Designing a minibinder against an HK97 gp10 family phage protein

The surface that the binder covered on this HK97 gp10 family phage protein had an exposed strand edge, with helices on either side offering nonpolar patches among charged residues. The 72-residue starting binder paired one of its strands with that edge and laid two helices against the target's helices.

Target sequence: MKEFKSFGAFATHLARLAATSEVVTHHIVDKAAEEIQKTAQGIIGDYQDAVGPYPAWEELAESTQAERSRLGYSENDPGYRDGKMQRSIERTVEGNEAVVGSNDPHLVWFDQGTPHQPPRPVMGPAALHSEGRVKAIIGATAFAWLAGRGWMRPRIKSS

Starting binder: MSLFELIEEAVWDGFAKHERVHYKDGRVYMRLKLPGDPMHRLIDSLARAFKSGDDDGVPRFTLEEFRRFRRR

Computed backbone of the complex, before any changes:
């Protein structure tokens, strides 16, 4: 039902929006960061084609596989196989900002590359792959908030 | 372009300015920031629509009602 019964009711609504804008912003940032985090965790272990400015992952040559083994960076590395790189991807959310990433040296070498191996991007592609879902979350959340509806779990358009 | 889509684009544009991969201090990470301006501008737009007498600016919006709200 579309209604404001008076200027007083509308003013109360605007005051409520202003009072909750920081909490909504925090929620949006947290959900966007969470989506990117989950996407990045899902990328690890799968071959990736090029996306945006990020190159496709190259297949490992035999000499490259030997080099990764010497550096302890292989699919047989206990840290790699037990999901250590995936779990190292964390998010920290403060106010209207978030940081999503990892301090695991193996993921840093994997993503950025080294002089001895090409990059296998994870964090950049995660963000690009998440764009559609993040946009949908933002729109649904902001719309529900402006409409005076529950905005923490808004209905998201199917697409 | 619907108002719903405009909201999505405006807020996403705020993220895009901070959507960059950083390699620093043994870390690989991205920063996301949503400035307050897009949210405050949405509130101001709603207030202006109501002040102009557009009754369809009632907070129980459909996309169509948001569109009318923005045309004023």
């Amino acid at each position: 039902m579309k209604e404001f019964k008076s200027f007083g009711a509308f003013a109360t609504h605007l005051a409520r929006l202003a009072a909750t804008s920081e909490v909504v912003t925090h929620h949006i940032v947290d959900k966007a960061a969470e989506e990117i985090q989950k996407t990045a965790q899902g990328i690890i272990g799968d071959y990736q084609d090029a996306v945006g400015p990020y190159p496709a992952w190259e297949e490992l040559a035999e000499s490259t596989q030997a080099e990764r083994s010497r550096l302890g960076y292989s699919e047989n590395d206990p840290g790699y196989r037990d999901g250590k790189m995936q779990r190292s991807i964390e998010r920290t959310v403060e106010g209207n900002e978030a940081v999503v990433g990892s301090n695991d040296p193996h993921l840093v070498w994997f993503d950025q590359g080294t002089p001895h191996q090409p990059p296998r991007p994870v964090m950049g592609p995660a963000a690009l792959h998440s764009e559609g879902r993040v946009k949908a979350i933002i729109g649904a959340t902001a719309f529900a908030w402006l409409a005076g509806r529950g905005w923490m779990r808004p209905r998201i358009k199917s697409s | 372009m619907s108002l719903f889509e405009l909201i999505e684009e405006a807020v996403w544009d705020g993220f895009a300015k901070h959507e960059r991969v950083h390699y620093k201090d043994g870390r690989v990470y991205m920063r996301l920031k949503l400035p307050g301006d897009p949210m405050h501008r949405l509130i101001d737009s709603l207030a202006r629509a109501f002040k102009s007498g557009d009754d369809d600016g009632v907070p129980r919006f459909t996309l169509e009602e948001f569109r009318r709200f923005r045309r004023r």

Every structure and outcome here was a computed prediction, and none was checked at the bench. A script chose the swaps, always in the binder, and each variant was compared with the template, the best design up to that point.

Variant 1. V28Y/I43Y was expected to hurt badly. Binder V28 had sat on the pairing strand among target L107, V108, D111 and M123, while I43, in the second helix, met target L17 and W145. Tyrosine may have been too bulky at either site, but the complex could not be placed reliably, so the cause remained open.

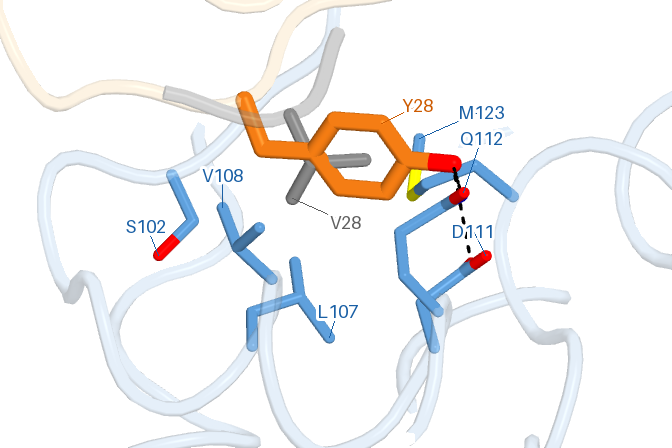
V28Y is shown beside target S102, L107, V108, D111, Q112 and M123, with the old side chain gray, the new one orange and target residues blue. Only one of the repeated predictions is pictured each time, with dashes for its possible hydrogen bonds; the discussion ignores those that don't recur across predictions.

Variant 2. I43P/E65V was expected to hurt. Proline gave up the contacts with target L17 and W145, and binder L46 lost target F10 and L14. Position 65 stayed off the interface. Proline lacks the backbone NH that a helix needs, so a disturbed second helix was a likely cause, though the swaps were not separated.

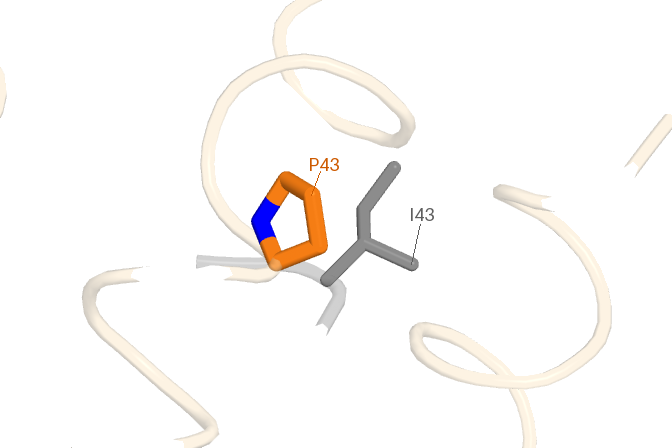
I43P is shown with the old binder laid onto the new pose, and no target residue is near enough to draw.

Variant 3. With L34F/L42K, the expected effect was harmful. In the loop after the pairing strand, phenylalanine kept leucine's contacts with target T25, I28 and N96 and added V29. In the second helix, lysine lost leucine's hold on target L146. The binder shifted, and its L46 left target F10 and L14. A charge on that nonpolar face may have outweighed anything the ring offered.

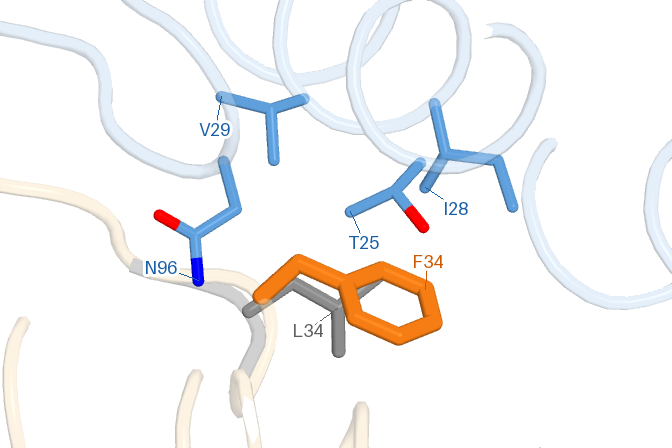
L34F is shown with target T25, I28, V29 and N96.

Variant 4. V28K/Y29F was expected to do serious harm. No dependable binding arrangement emerged. Binder Y29 had rested against target V99, and phenylalanine only removed its hydroxyl. The more drastic change was a long, charged lysine in valine's largely nonpolar niche, making position 28 the likelier, though unproven, culprit.

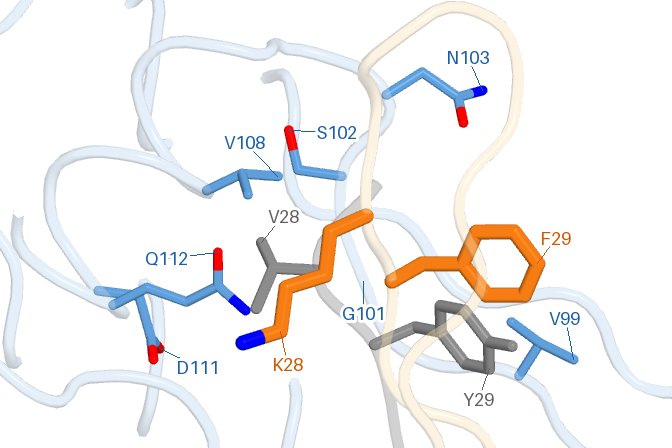
V28K/Y29F is shown with target V99, G101, S102, N103, V108, D111 and Q112.

Variant 5. V11L/R27W was expected to help, and it became the template. In the first helix, leucine met target I138 as valine had. On the pairing strand, arginine had reached only target N103, whereas tryptophan covered G101, S102 and N103. A flat ring suits the exposed backbone around a glycine, which could explain the gain, although leucine may have contributed. Elsewhere, binder R31 gained a salt bridge to target E97, and binder W12 lost target V134.

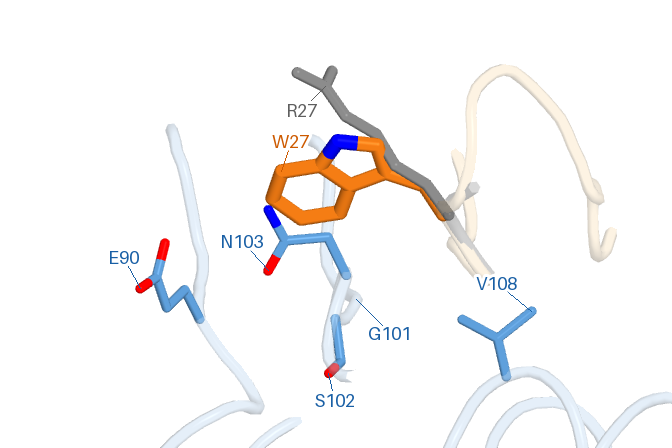
R27W is shown with target E90, G101, S102, N103 and V108.

Variant 6. The pair W12M/E19R was expected to hurt. Methionine, in the first helix, reached target E131, K135 and I138 as tryptophan had, plus V134. In the following loop, arginine added a salt bridge to target E131 and a hydrogen bond to the backbone of A127. However, binder M30 lost target M123, and binder L32 lost target A98. The new polar links perhaps could not repay those losses and the missing ring.

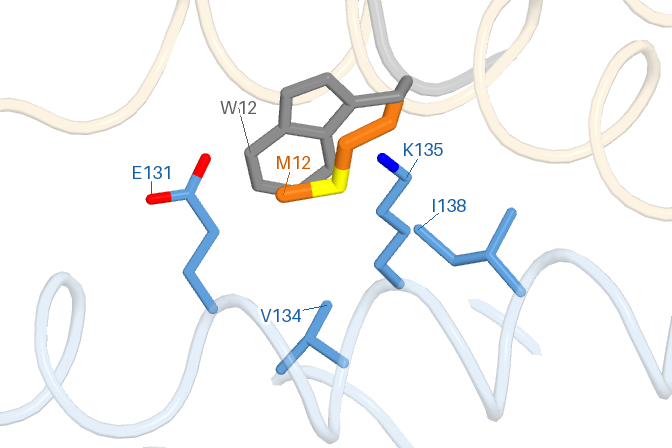
W12M is shown with target E131, V134, K135 and I138.

Variant 7. For E8Q/E9Q, the expectation was that it would help, so both swaps were carried forward. In the first helix, Q8 kept glutamate's contacts with target K135 and G139 and added a hydrogen bond to the K135 backbone. Glutamine's amide can donate to a carbonyl, which glutamate cannot, a plausible source of the gain. Binder E9 had only grazed target K135, and Q9 had no consistent partner here. Binder W12 also regained target V134.

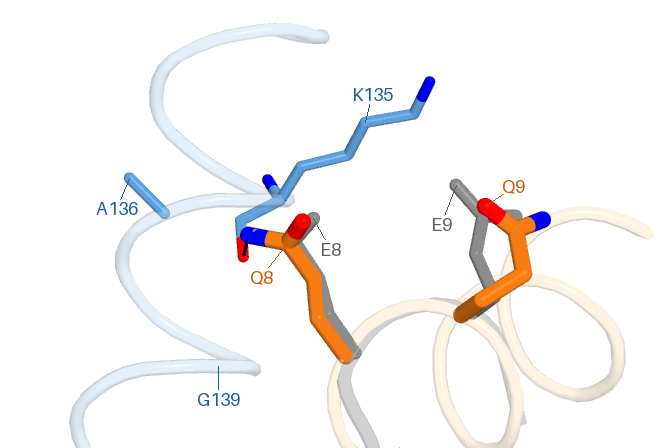
E8Q/E9Q is shown with target K135, A136 and G139.

Variant 8. L32Q/R60S was expected to make little difference, and the template stayed. On the pairing strand, glutamine kept the backbone bond to target A98 and the contact with I36, but lost A32 and A33. Loop position 60 remained away from the target. The binder's third helix gained contacts with target F143, L146 and A147, possibly offsetting the poorer nonpolar fit.

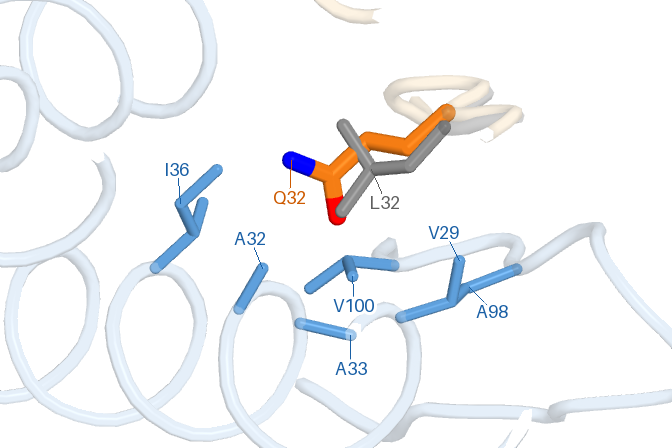
L32Q is shown with target V29, A32, A33, I36, A98 and V100.

Variant 9. L32I/P59S was expected neither to help nor to hurt, and it was not kept. Isoleucine preserved leucine's contacts and backbone bond while adding side-chain contact with target V29 and A98. Serine, in a loop, lost proline's contacts with target F4, S6 and F7. The effects may have cancelled, or both may have been small.

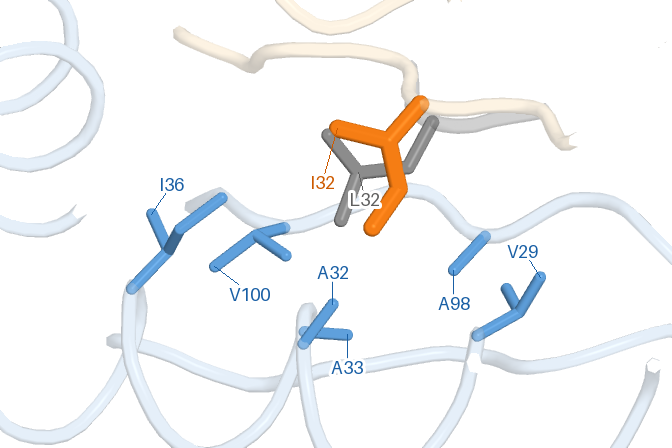
L32I is shown with target V29, A32, A33, I36, A98 and V100.

Variant 10. W12E alone was expected to hurt severely. Tryptophan had spanned target E131, V134, K135 and I138, and glutamate retained only K135. Binder F4 and Q8 lost contacts too. A short acid probably left the nonpolar patch uncovered while bringing negative charge near target E131.

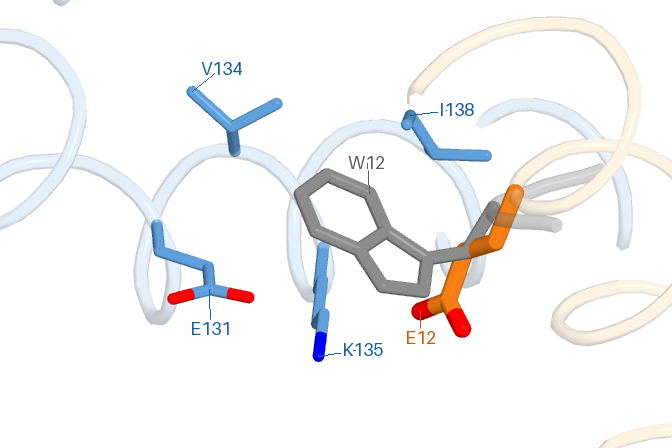
W12E is shown with target E131, V134, K135 and I138.

Variant 11. K33M was expected to help, and it became the new template. At the end of the pairing strand, methionine lay against target N96 and E97 as lysine had, but gave up the salt bridge to E97. The contacts did not explain the gain. Since binder R31 also paired with target E97, a second positive charge may have been dispensable.

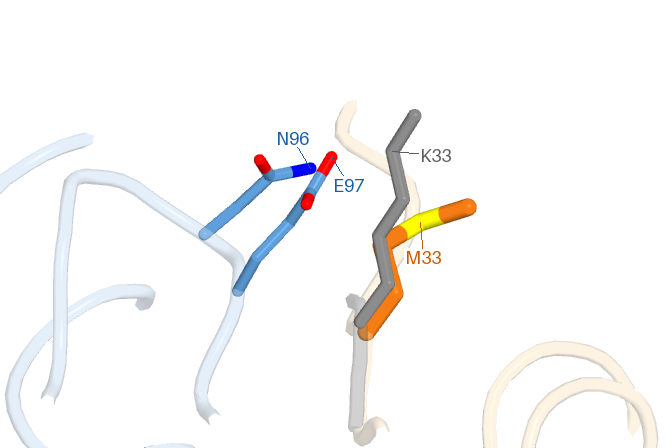
K33M is shown with target N96 and E97.

Variant 12. From H40K/F61L, a large harmful effect was expected. Binder H40, in the second helix, had only brushed target S21, and lysine lost even that. Loop position 61 had no lasting partner in either form. Binder L32 lost target A32, but so little change hardly explained the result. The binder's own fold may have suffered.

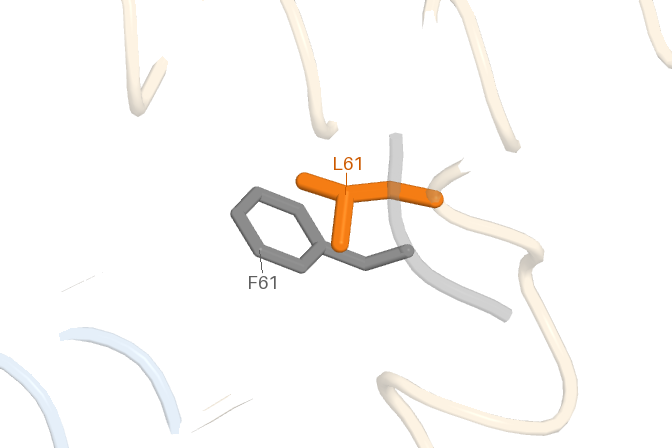
F61L is shown with no target residue close enough to draw.

Variant 13. F4Y/W12F was expected to hurt. Near the start of the first helix, tyrosine kept phenylalanine's contacts with target G139, A140 and F143 and added a hydrogen bond to the A140 backbone. The smaller ring at position 12 lost target V134, and binder L32 lost target A32. Reduced nonpolar coverage may have counted for more than the new bond.

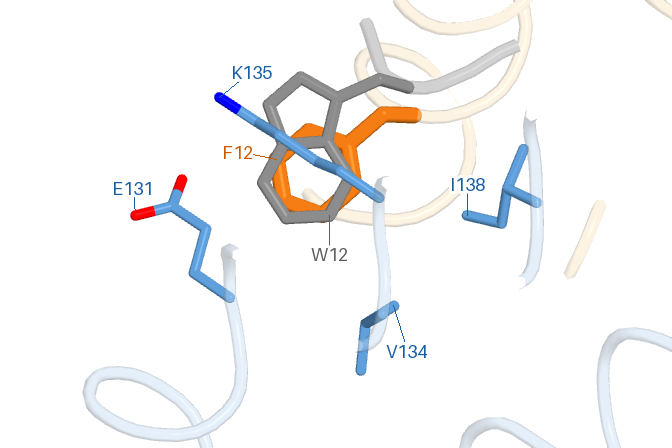
W12F is shown with target E131, V134, K135 and I138.

Variant 14. Harm was the expected result of W12F/M30I. Phenylalanine kept all of tryptophan's partners this time. On the pairing strand, isoleucine retained the backbone bond to target V100 and the contact with M123 but lost A127, perhaps lacking methionine's reach. Binder I7 also lost target A142, and binder Q9 lost a hydrogen bond it made to target K135 in this template. Either swap could have been responsible.

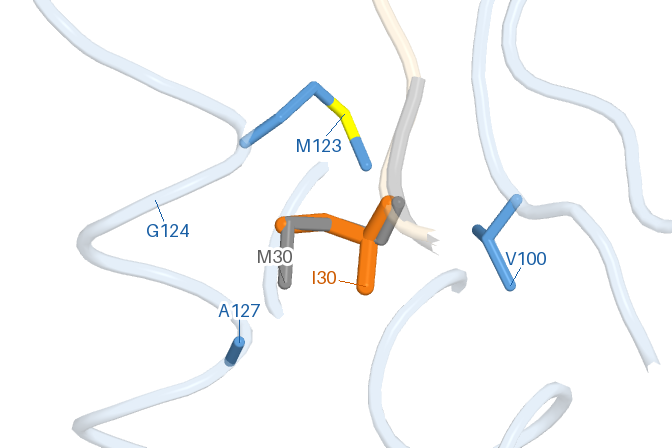
M30I is shown with target V100, M123, G124 and A127.

Variant 15. Q8Y/R72N was expected to hurt greatly. Tyrosine lost glutamine's backbone bond and contact with target K135, lying instead against I138 and G139. The asparagine at the binder's tip only skimmed target M1 and F143. Contacts changed at binder F4, I7 and Q9, suggesting that the bulky ring had unseated the first helix.

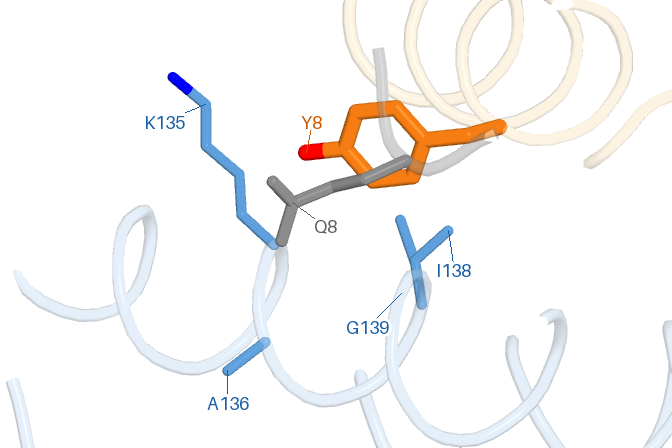
Q8Y is shown with target K135, A136, I138 and G139.

Variant 16. L46K/F69H was expected to cause a major setback. Lysine, in the second helix, left leucine's partners, target F10 and L14, for H13 and L146, and formed a hydrogen bond to the L146 backbone. That bond was probably poor payment for putting a charge on a nonpolar face. Histidine, in the third helix, lost phenylalanine's faint contact with target F143.

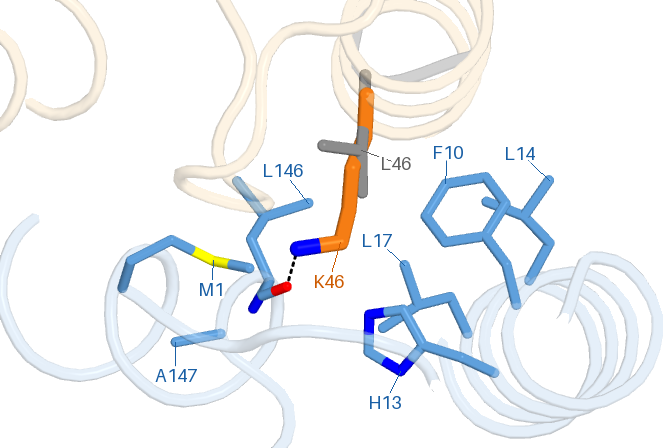
L46K is shown with target M1, F10, H13, L14, L17, L146 and A147.

Variant 17. F69Q was expected to leave things much as they were, and the template was retained. The faint contact with target F143 disappeared, as did binder Q9's bond to target K135. Neither seemed essential, which pointed toward L46K as the main problem in the previous variant.

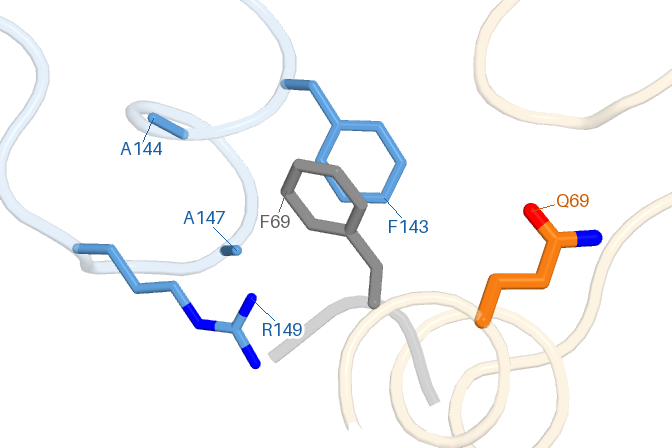
F69Q is shown with target F143, A144, A147 and R149.

Variant 18. On its own, W12F was expected to hurt. Phenylalanine still met target E131, V134, K135 and I138, while binder Q9 lost its bond to K135 and binder R72 gained a backbone bond to target R149. Tryptophan's larger ring presumably covered the same patch more fully. This swap alone could therefore account for the setbacks in variants 13 and 14.

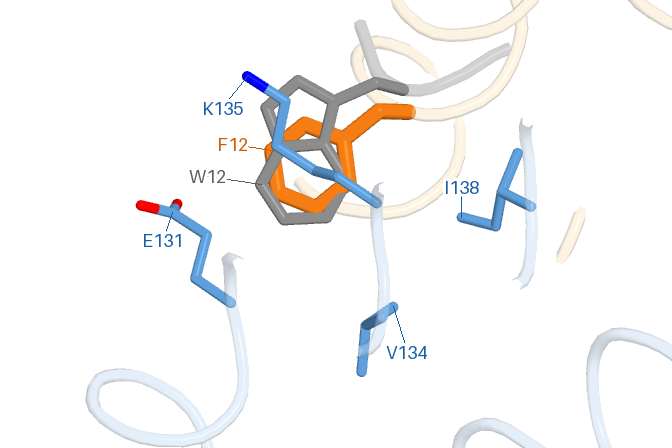
W12F is shown with target E131, V134, K135 and I138.

The best design overall was variant 11, carrying E8Q/E9Q/V11L/R27W/K33M. It was predicted to be far better than the start, with a confidently modelled interface.

Final binder: MSLFELIQQALWDGFAKHERVHYKDGWVYMRLMLPGDPMHRLIDSLARAFKSGDDDGVPRFTLEEFRRFRRR

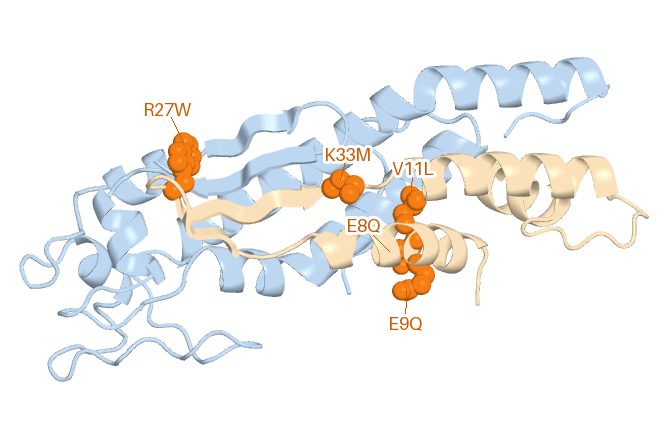
The whole final complex is shown with the target pale blue, the binder pale orange and the side chains that differ from the start as orange spheres.

For this target, the predictions favored a binder strand paired through positions 28, 30, 32 and 34 with target S102, V100, A98 and N96. Along it, the best design had a compact valine at 28, a long methionine at 30 and leucines at 32 and 34, though 32 appeared tolerant. Methionine beat lysine at 33, and tryptophan at 27, over target G101 to N103, was favored together with leucine at 11.

In the first helix, the clearest preference was for tryptophan at 12, covering target V134 and I138. Glutamines at 8 and 9 were favored as a pair, with Q8 bonding to the target's K135 backbone. The second helix presented nonpolar L42, I43 and L46 to target F10, L14, L17, W145 and L146.

The predictions argued against a smaller or acidic residue at 12. Less directly, since these swaps came in pairs, they also disfavored tyrosine at 8, tyrosine or lysine at 28, proline or tyrosine at 43, lysine at 42 or 46, and changing H40 and F61 together. Extra hydrogen bonds and salt bridges did not rescue variants that gave up nonpolar coverage.